Designing a minibinder for a bacterial carboxymuconolactone decarboxylase-like protein

How does a small protein grip a surface where long, flexible, positively charged side chains lie among prolines and other nonpolar groups? Charged groups need partners to replace the water they shed, while nonpolar patches need a close fit. This site, formed by helices and loops of a bacterial carboxymuconolactone decarboxylase-like domain-containing protein, poses both demands.

Target sequence: MAHIKTIPPEAAQGELADLYRRVGNPDGTVDHVMMVHSVNPAALRAHFEVYVAAMHRPSPLSRAEREIVGTVVSRLNGCEYCARHHAAGLERVLKGDRPGLPAALLADDHSELTERERAMVQYAKTLTCTPGEMSPDDVTPLRQAGLDDRAVHDLAHVIAYFCYANRIVTGLGVELEGGGIGQHPSV

Starting minibinder, 67 residues: MPRVEYNPEFEQYYIFDEDGDYILIEIDPNDEEDLDYLFEQVIEFLGGDYEDIDVYENGEVVKRLRR

In silico complex, binder last:
């Protein structure tokens, strides 16, 4: 499951049980990235609030764009868990449009991205890999691709969220749901 | 069954397609722009075939989103 002890939904009580009702899936399961916070419910609440603000609330960024960015950032940070989850999320929102794109992103193949998506991914790469080197010039290609101030903010927010989540997952050894897979499965 | 499920405790809307896949949207249900956003997400996720869709709470229709 993870490098540390976790409390499963069926054993949760009090505040943790209430939080699991909010953060859980409609089938009653809780993703491992959320469950890993079970020993500190305040951290679970904080994580989920940032997550929904980044990914599930109104934004000038489309859900597909946010999933693309999340998949790419997760790959850059070496987080297989997050990369696979958000490639699957991208597949669900694409609805057959560009059906090879999720697998391509997992393979670091960006050839199917639009010009706007490429600008967003380049910004994500710079902010993820060399954040101390950012300058106003890094925003210019985003504006040229049509992102206004709110969109630029939301893009940075999504990137920072995934850097946070990637470190929680990797640092605490969170395993993919389904168990038994310690490494990327052979295809 | 394509449907929208609403949980008022958390202001959460789940949009389900015919295959049981879903996405989560959190909006302010009293904000007209947020409701328009929700309907746009329903159309985008379900394929644009709907003039309206029912919103369910605990198995009962509580609202109908319209184009």
């Amino acid at each position: 499951m993870a490098h540390i002890k976790t409390i499963p939904p069926e054993a949760a009580q009090g505040e943790l049980a209430d939080l699991y009702r909010r953060v859980g899936n409609p089938d009653g399961t809780v993703d491992h990235v959320m469950m890993v916070h079970s020993v500190n419910p305040a951290a679970l609440r904080a994580h989920f609030e940032v997550y929904v603000a980044a990914m599930h609330r109104p934004s000038p960024l489309s859900r597909a764009e946010r999933e693309i960015v999340g998949t790419v950032v997760s790959r850059l940070n070496g987080c297989e868990y997050c990369a696979r989850h958000h490639a699957a999320g991208l597949e669900r929102v694409l609805k057959g449009d560009r059906p090879g794109l999720p697998a391509a992103l997992l393979a670091d193949d960006h050839s199917e991205l639009t010009e706007r998506e490429r600008a967003m991914v380049q910004y994500a790469k710079t902010l993820t890999c060399t954040p101390g080197e950012m300058s106003p010039d890094d925003v210019t290609p985003l504006r040229q691709a049509g992102l206004d101030d709110r969109a630029v903010h939301d893009l940075a927010h999504v990137i920072a969220y995934f850097c946070y989540a990637n470190r929680i997952v990797t640092g605490l050894g969170v395993e993919l749901e389904g168990g038994g897979i310690g490494q990327h499965p052979s295809v | 069954m394509p449907r929208v499920e609403y949980n008022p405790e958390f202001e959460q809307y789940y949009i389900f397609d015919e295959d049981g896949d879903y996405i989560l949207i959190e909006i302010d249900p009293n904000d007209e722009e947020d409701l328009d956003y929700l309907f746009e997400q329903v159309i985008e996720f379900l394929g644009g075939d709907y003039e309206d869709i029912d919103v369910y709470e605990n198995g009962e229709v509580v609202k109908r989103l319209r184009r």

All structures and outcomes here come from a predictive model, and real binding may differ.

The starting binder meets the target through a loop, its second and third strands, and its first helix. Each step makes one or more swaps in the reference, meaning the best design so far, and is judged against it. Swaps always name binder residues and carry forward only if the variant ranks better.

1. Problem: What follows from Glu9Ala + Phe16Tyr + Asp21Ser, spread over the loop and both strands? Solution: The variant ranks worse. Ala9 cannot keep the salt bridge to target Arg21, Tyr16 only grazes target Pro26, and Ser21 trades packing against target Arg92 for a faint touch on target Lys95. Other polar contacts shift too, so no single swap can be blamed.

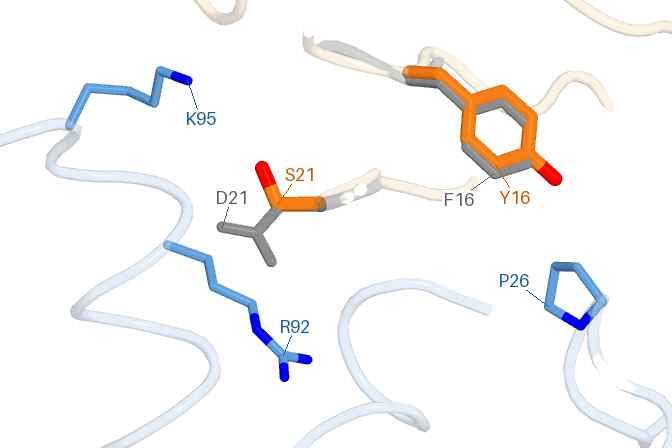
Asp21Ser and Phe16Tyr near target Pro26, Arg92 and Lys95, with old side chains gray, new ones orange and target residues blue. In every panel, a dashed line is a polar contact in that particular model; only those that persist from model to model count as bonds in the text.

2. Problem: How does Asp17Gly, in the second strand, affect the design? Solution: Predicted affinity decreases. Binder Asp17 forms a salt bridge with target Lys95, whereas glycine makes no lasting contact. The missing charge pair is the likely cost, and glycine's flexibility may also loosen the strand.

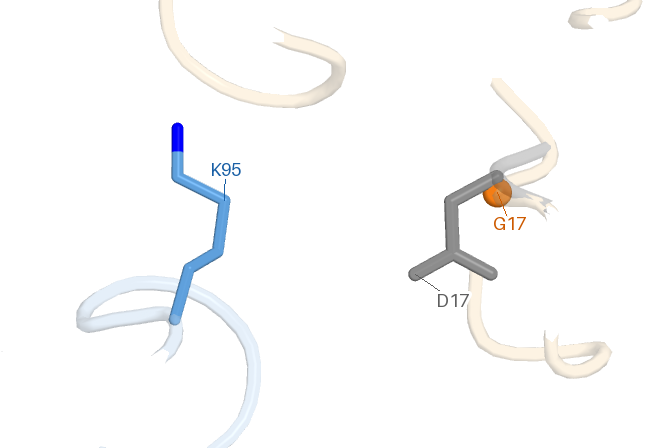
Asp17Gly beside target Lys95.

3. Problem: Where does Tyr22Val + Glu26Trp + Ile27Leu, all in the third strand, place the design? Solution: It comes out far behind in the prediction. In the reference, binder Tyr22 hydrogen-bonds to target Asn25, binder Glu26 pairs with target Arg22 and Arg57, and binder Ile27 rests on target Pro58. The variant cannot be placed reliably, so its contacts are unknown, though removing a hydroxyl and a charge plausibly contributes.

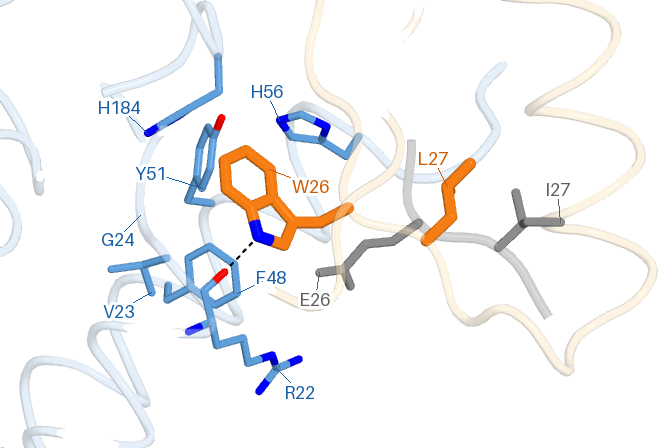
Glu26Trp and Ile27Leu with target residues including Arg22, Phe48, Tyr51 and His56.

4. Problem: Is Phe16Asn, in the second strand, expected to help or hurt? Solution: It is expected to hurt. The binder's phenylalanine lies against target Pro26, while asparagine finds no steady partner. Aromatic faces pack well against proline rings, and a small polar amide probably cannot supply that surface.

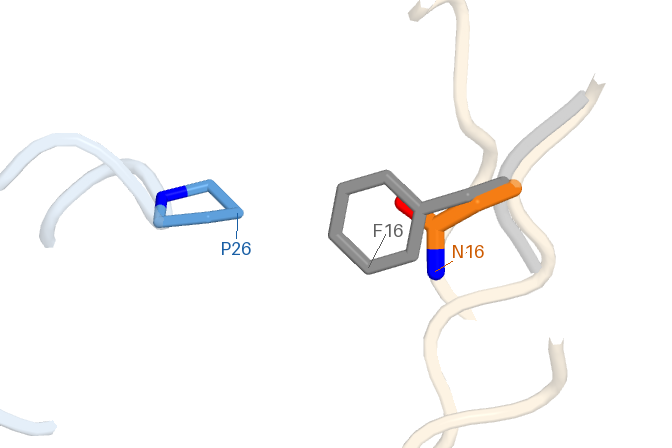
Phe16Asn beside target Pro26.

5. Problem: What happens with Phe10Pro + Tyr14Leu + Phe16Trp, in the loop and second strand? Solution: The variant is predicted to bind much more weakly. Binder Phe10 lies against target Arg21 and Arg22, but proline reaches only the latter. Trp16 still covers target Pro26, which Leu14 hardly meets. Binder Glu9 also loses its salt bridge, and binder Gln12 and Tyr22 their hydrogen bonds, suggesting that this whole edge of the interface is disturbed.

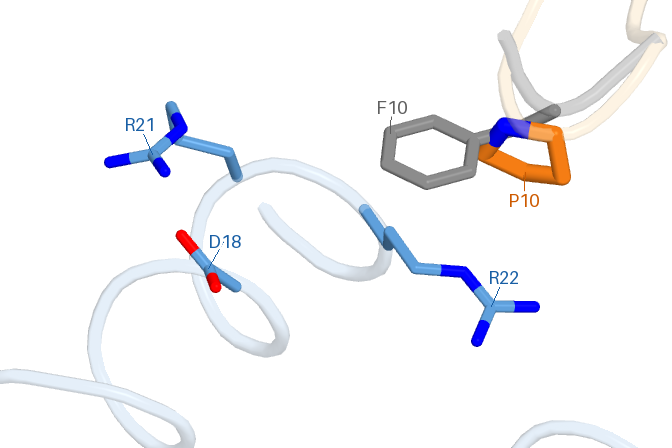
Phe10Pro near target Asp18, Arg21 and Arg22.

6. Problem: How does Leu24Gln + Ile25Asn + Tyr37Arg, in the third strand and first helix, compare? Solution: It ranks far worse. Binder Leu24 originally lies against target His56, while binder Tyr37 rests on target Arg57 and Pro58 and hydrogen-bonds to target Arg66. No trustworthy arrangement emerges for the variant. An arginine among target arginines could be repelled, but its effect cannot be separated from the strand swaps.

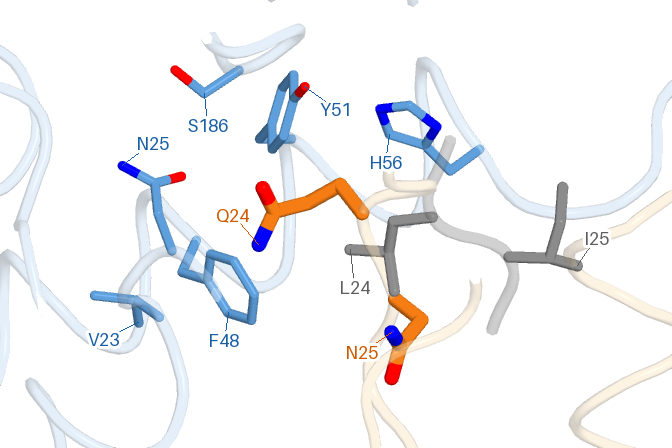
Leu24Gln and Ile25Asn with target residues including Asn25, Phe48, Tyr51 and His56.

7. Problem: What is the effect of Ile25Pro + Glu26Asp + Ile27Tyr, along the third strand? Solution: Predicted affinity decreases sharply. The reference has a backbone-to-backbone hydrogen bond from binder Glu26 to target His56, but the variant's position is uncertain. Proline may distort the strand, aspartate keeps the charge with less reach, and tyrosine may crowd target Pro58. None of these possibilities is tested alone.

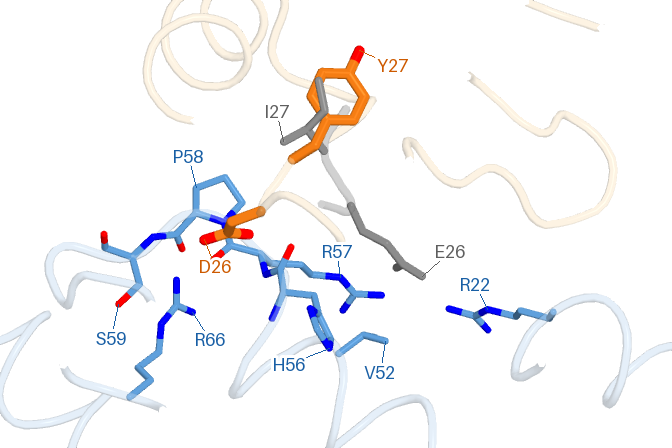
Glu26Asp and Ile27Tyr, overlaid on the reference's pose, near target Arg22, His56, Arg57 and Pro58.

8. Problem: What does Glu26Lys do by itself? Solution: The design is predicted to bind more weakly. Lysine keeps the backbone bond to target His56 and packs against target Val52 and Arg57. However, both salt bridges vanish, and its positive charge sits close to target Arg22. Replacing attraction with repulsion probably explains the result.

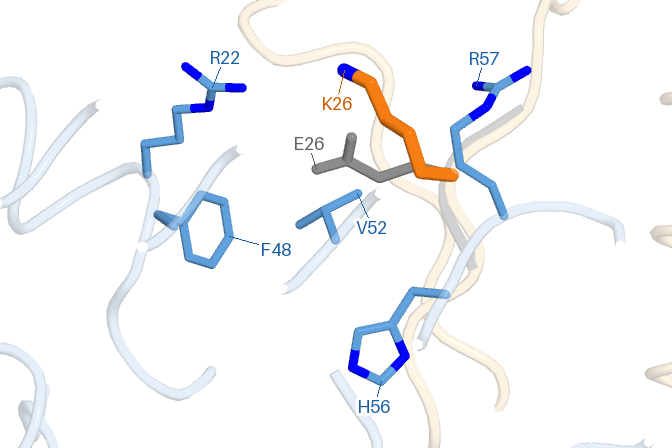
Glu26Lys among target Arg22, Phe48, Val52, His56 and Arg57.

9. Problem: How does Asp17Ser + Ile25Met + Glu26Met, across both strands, fare? Solution: It falls far behind in the prediction. The swaps remove the acids that pair with target Lys95, Arg22 and Arg57, and the model finds no convincing way to seat the binder. Losing charge partners at separate places may compound the costs seen in steps 2 and 8.

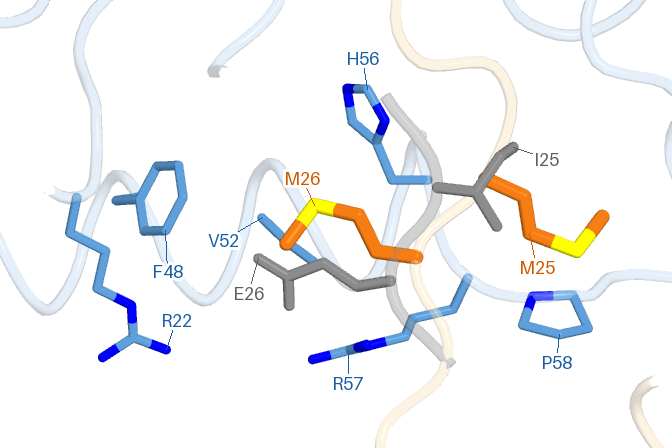
Glu26Met and Ile25Met with target residues including Arg22, Val52, His56 and Arg57.

10. Problem: What comes of Phe39His, in the first helix? Solution: It ranks better and becomes the reference. Neither phenylalanine nor histidine has a steady contact with the target here, so the contacts do not explain the gain.

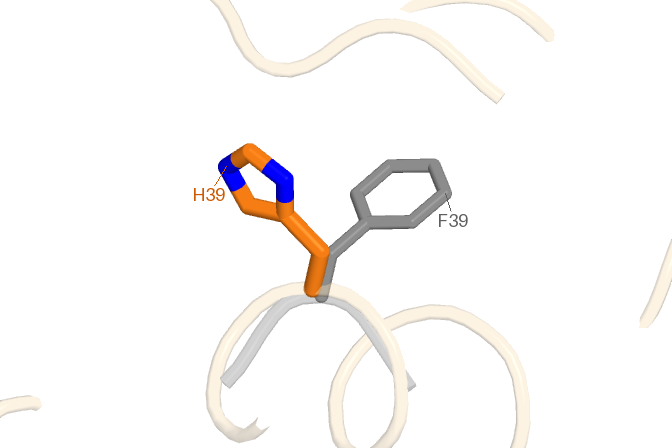
Phe39His, with no target residue near enough to draw.

11. Problem: With binder His39 in place, does Phe16Tyr + Glu26Ile + Phe45Leu raise or lower predicted affinity? Solution: Predicted affinity decreases. Tyr16 again only skims target Pro26. Ile26 keeps the backbone bond to target His56 but cannot form salt bridges. In the helix, Leu45 meets target Val93, giving up phenylalanine's packing and backbone bond with target Lys95. New packing elsewhere, including binder Tyr22 against target His184, apparently does not compensate.

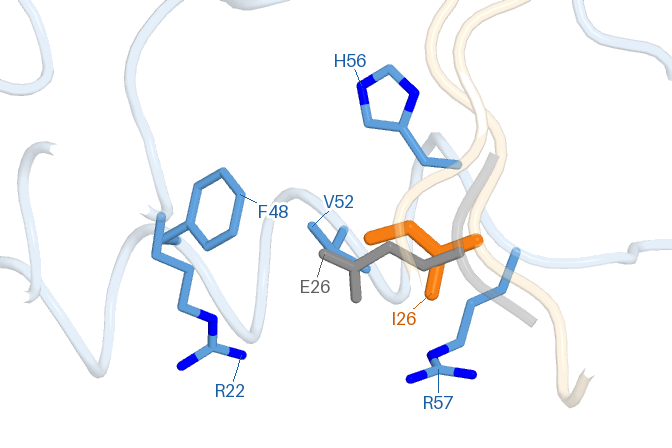
Glu26Ile among target Arg22, Phe48, Val52, His56 and Arg57.

12. Problem: What is expected of Leu24Ile + Ile27Phe + Tyr37Trp? Solution: The combination is expected to hurt greatly. In the reference, binder Leu24 meets target His56, and binder Ile27 and Tyr37 both lean on target Pro58. The variant has no dependable placement. Larger rings may not fit around that proline, and tryptophan lacks the tyrosine hydroxyl that can hydrogen-bond to target Arg66.

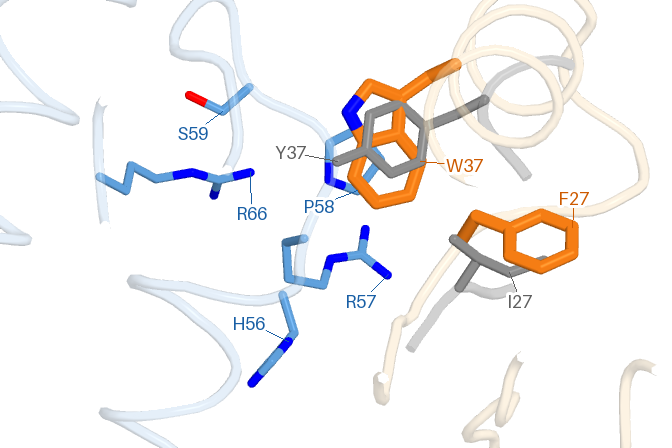
Tyr37Trp and Ile27Phe near target His56, Arg57, Pro58, Ser59 and Arg66.

13. Problem: Where does the loop swap Glu9His rank? Solution: It ranks worse. The salt bridge to target Arg21 disappears, and histidine, usually uncharged, makes no stable contact in its place. This isolated swap suggests that the acid matters, in agreement with step 1.

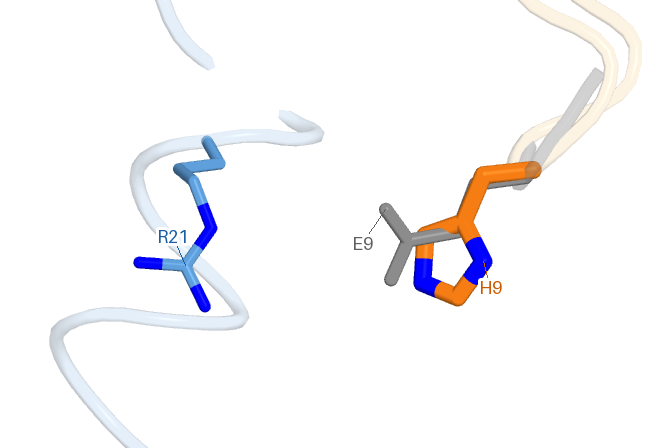
Glu9His beside target Arg21.

14. Problem: How does the design respond to Glu9Gln + Phe16Met + Asp17Glu? Solution: It is predicted to bind far more weakly. Glu17 preserves the salt bridge to target Lys95, but Gln9 lets go of target Arg21 and Met16 of target Pro26. Binder Phe10 also leaves target Arg21, while binder Tyr22 gains packing against target Gln183. The lost charge and ring are the likelier causes, although Glu17 is not tested alone.

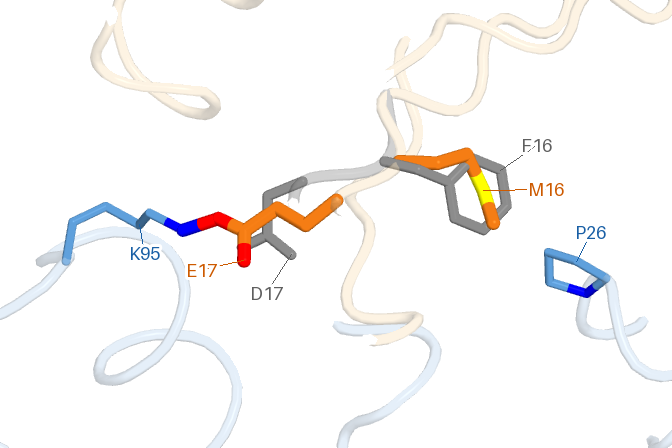
Asp17Glu and Phe16Met near target Pro26 and Lys95.

15. Problem: What results from Leu24Phe + Ile25Asp + Ile27Leu, in the third strand? Solution: The variant comes out ahead in the prediction, and all three swaps join His39 in the reference. Phe24 keeps the packing and backbone bond with target His56, reaches target Phe48, and adds a backbone bond to target Arg63. Where Ile25 only brushes target His56, Asp25 packs against it and forms a salt bridge with target Arg63. Leu27 stays on target Pro58. Nearby, binder Ile23 meets target Arg63, and binder Asp34 takes over the salt bridge to target Arg57 from binder Glu26, which now makes a backbone bond to that arginine. Added aromatic packing and charge pairing plausibly help, but the credit belongs to the set.

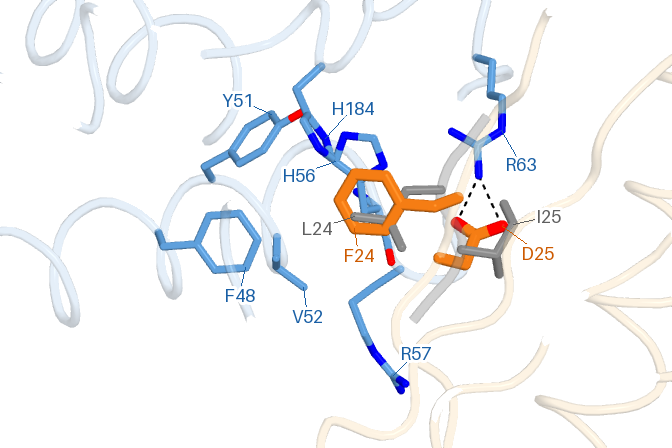
Leu24Phe and Ile25Asp with target residues including Phe48, His56, Arg57 and Arg63.

16. Problem: What does Gly48Glu + Val62Ile + Lys63Arg, in a loop and the fifth strand, do? Solution: The design is predicted to bind more tightly and becomes the reference. None of these binder positions holds a contact with the target before or after. Extra negative charge might suit this basic site from a distance, but the contacts offer no explanation.

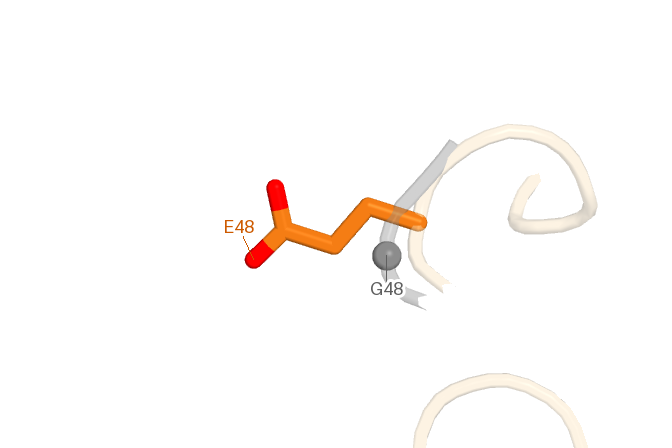
Gly48Glu, with no target residue within drawing range.

17. Problem: How does Tyr14Trp + Asp21Asn + Asn58Asp compare with this reference? Solution: It ranks far worse. Binder Tyr14 and Asp21 originally lie against target Pro26 and Arg92, respectively, while binder Asn58 sits in a loop with no steady target contact. The variant's placement is too uncertain to interpret. A bulkier ring beside the proline, or a lost acid beside the arginine, could be responsible.

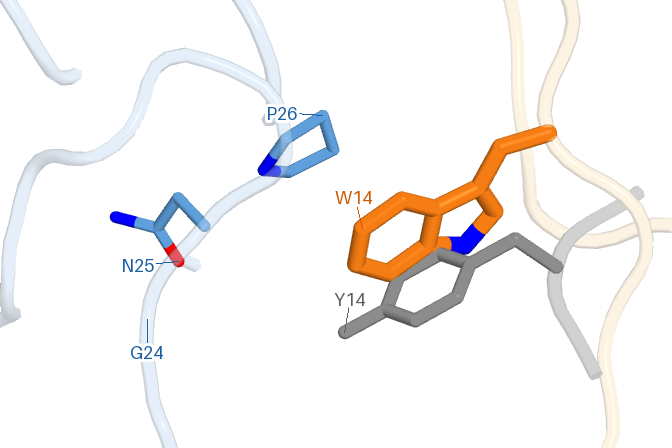
Tyr14Trp near target Gly24, Asn25 and Pro26.

18. Problem: What about Tyr14Trp + Asp21Asn + Ile53Val? Solution: Predicted affinity again decreases steeply. Binder Ile53, in the fourth strand, has no lasting target contact in the reference, and this variant also lacks a reliable placement. The repetition points toward the shared swaps facing target Pro26 and Arg92, without showing which matters more.

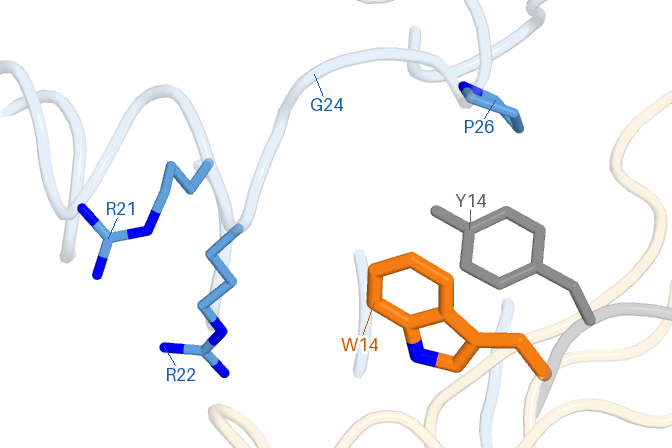
Tyr14Trp, overlaid on the reference's pose, near target Arg21, Arg22, Gly24 and Pro26.

The best design overall is the reference from step 16, carrying Leu24Phe + Ile25Asp + Ile27Leu + Phe39His + Gly48Glu + Val62Ile + Lys63Arg. It ranks far better than the start, and its interface is predicted with confidence.

Final sequence: MPRVEYNPEFEQYYIFDEDGDYIFDELDPNDEEDLDYLHEQVIEFLGEDYEDIDVYENGEVIRRLRR

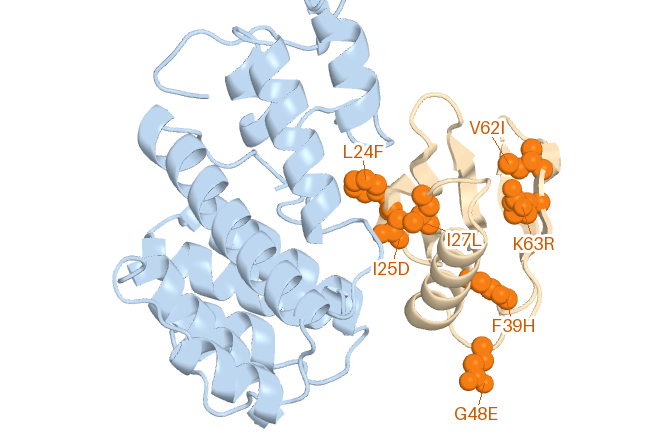
The whole final complex, with the target pale blue, the binder pale orange and side chains that differ from the start as orange spheres.

For this target, the predictions favor acidic side chains facing its positive charges. Single swaps support binder Glu9 opposite target Arg21, binder Asp17 opposite target Lys95, and binder Glu26 opposite target Arg22. Binder Asp25 and Asp34 extend the pattern to target Arg63 and Arg57, though their separate contributions are unknown.

Between these charges, the predictions favor closely fitted rings. Binder Tyr14, Phe16 and Tyr22 gather around target Pro26, with the most direct evidence for Phe16. Binder Tyr37 and an aliphatic side chain at position 27 cover target Pro58. Binder Phe24 meets target Phe48 and His56, on a strand that also holds that histidine through backbone hydrogen bonds.

The predictions disfavor neutralizing or reversing the salt-bridging acids and removing the ring at binder position 16. Bulkier rings at binder positions 14, 27 and 37, and proline at 10 or 25, also appear best avoided, although that evidence comes only from combined swaps.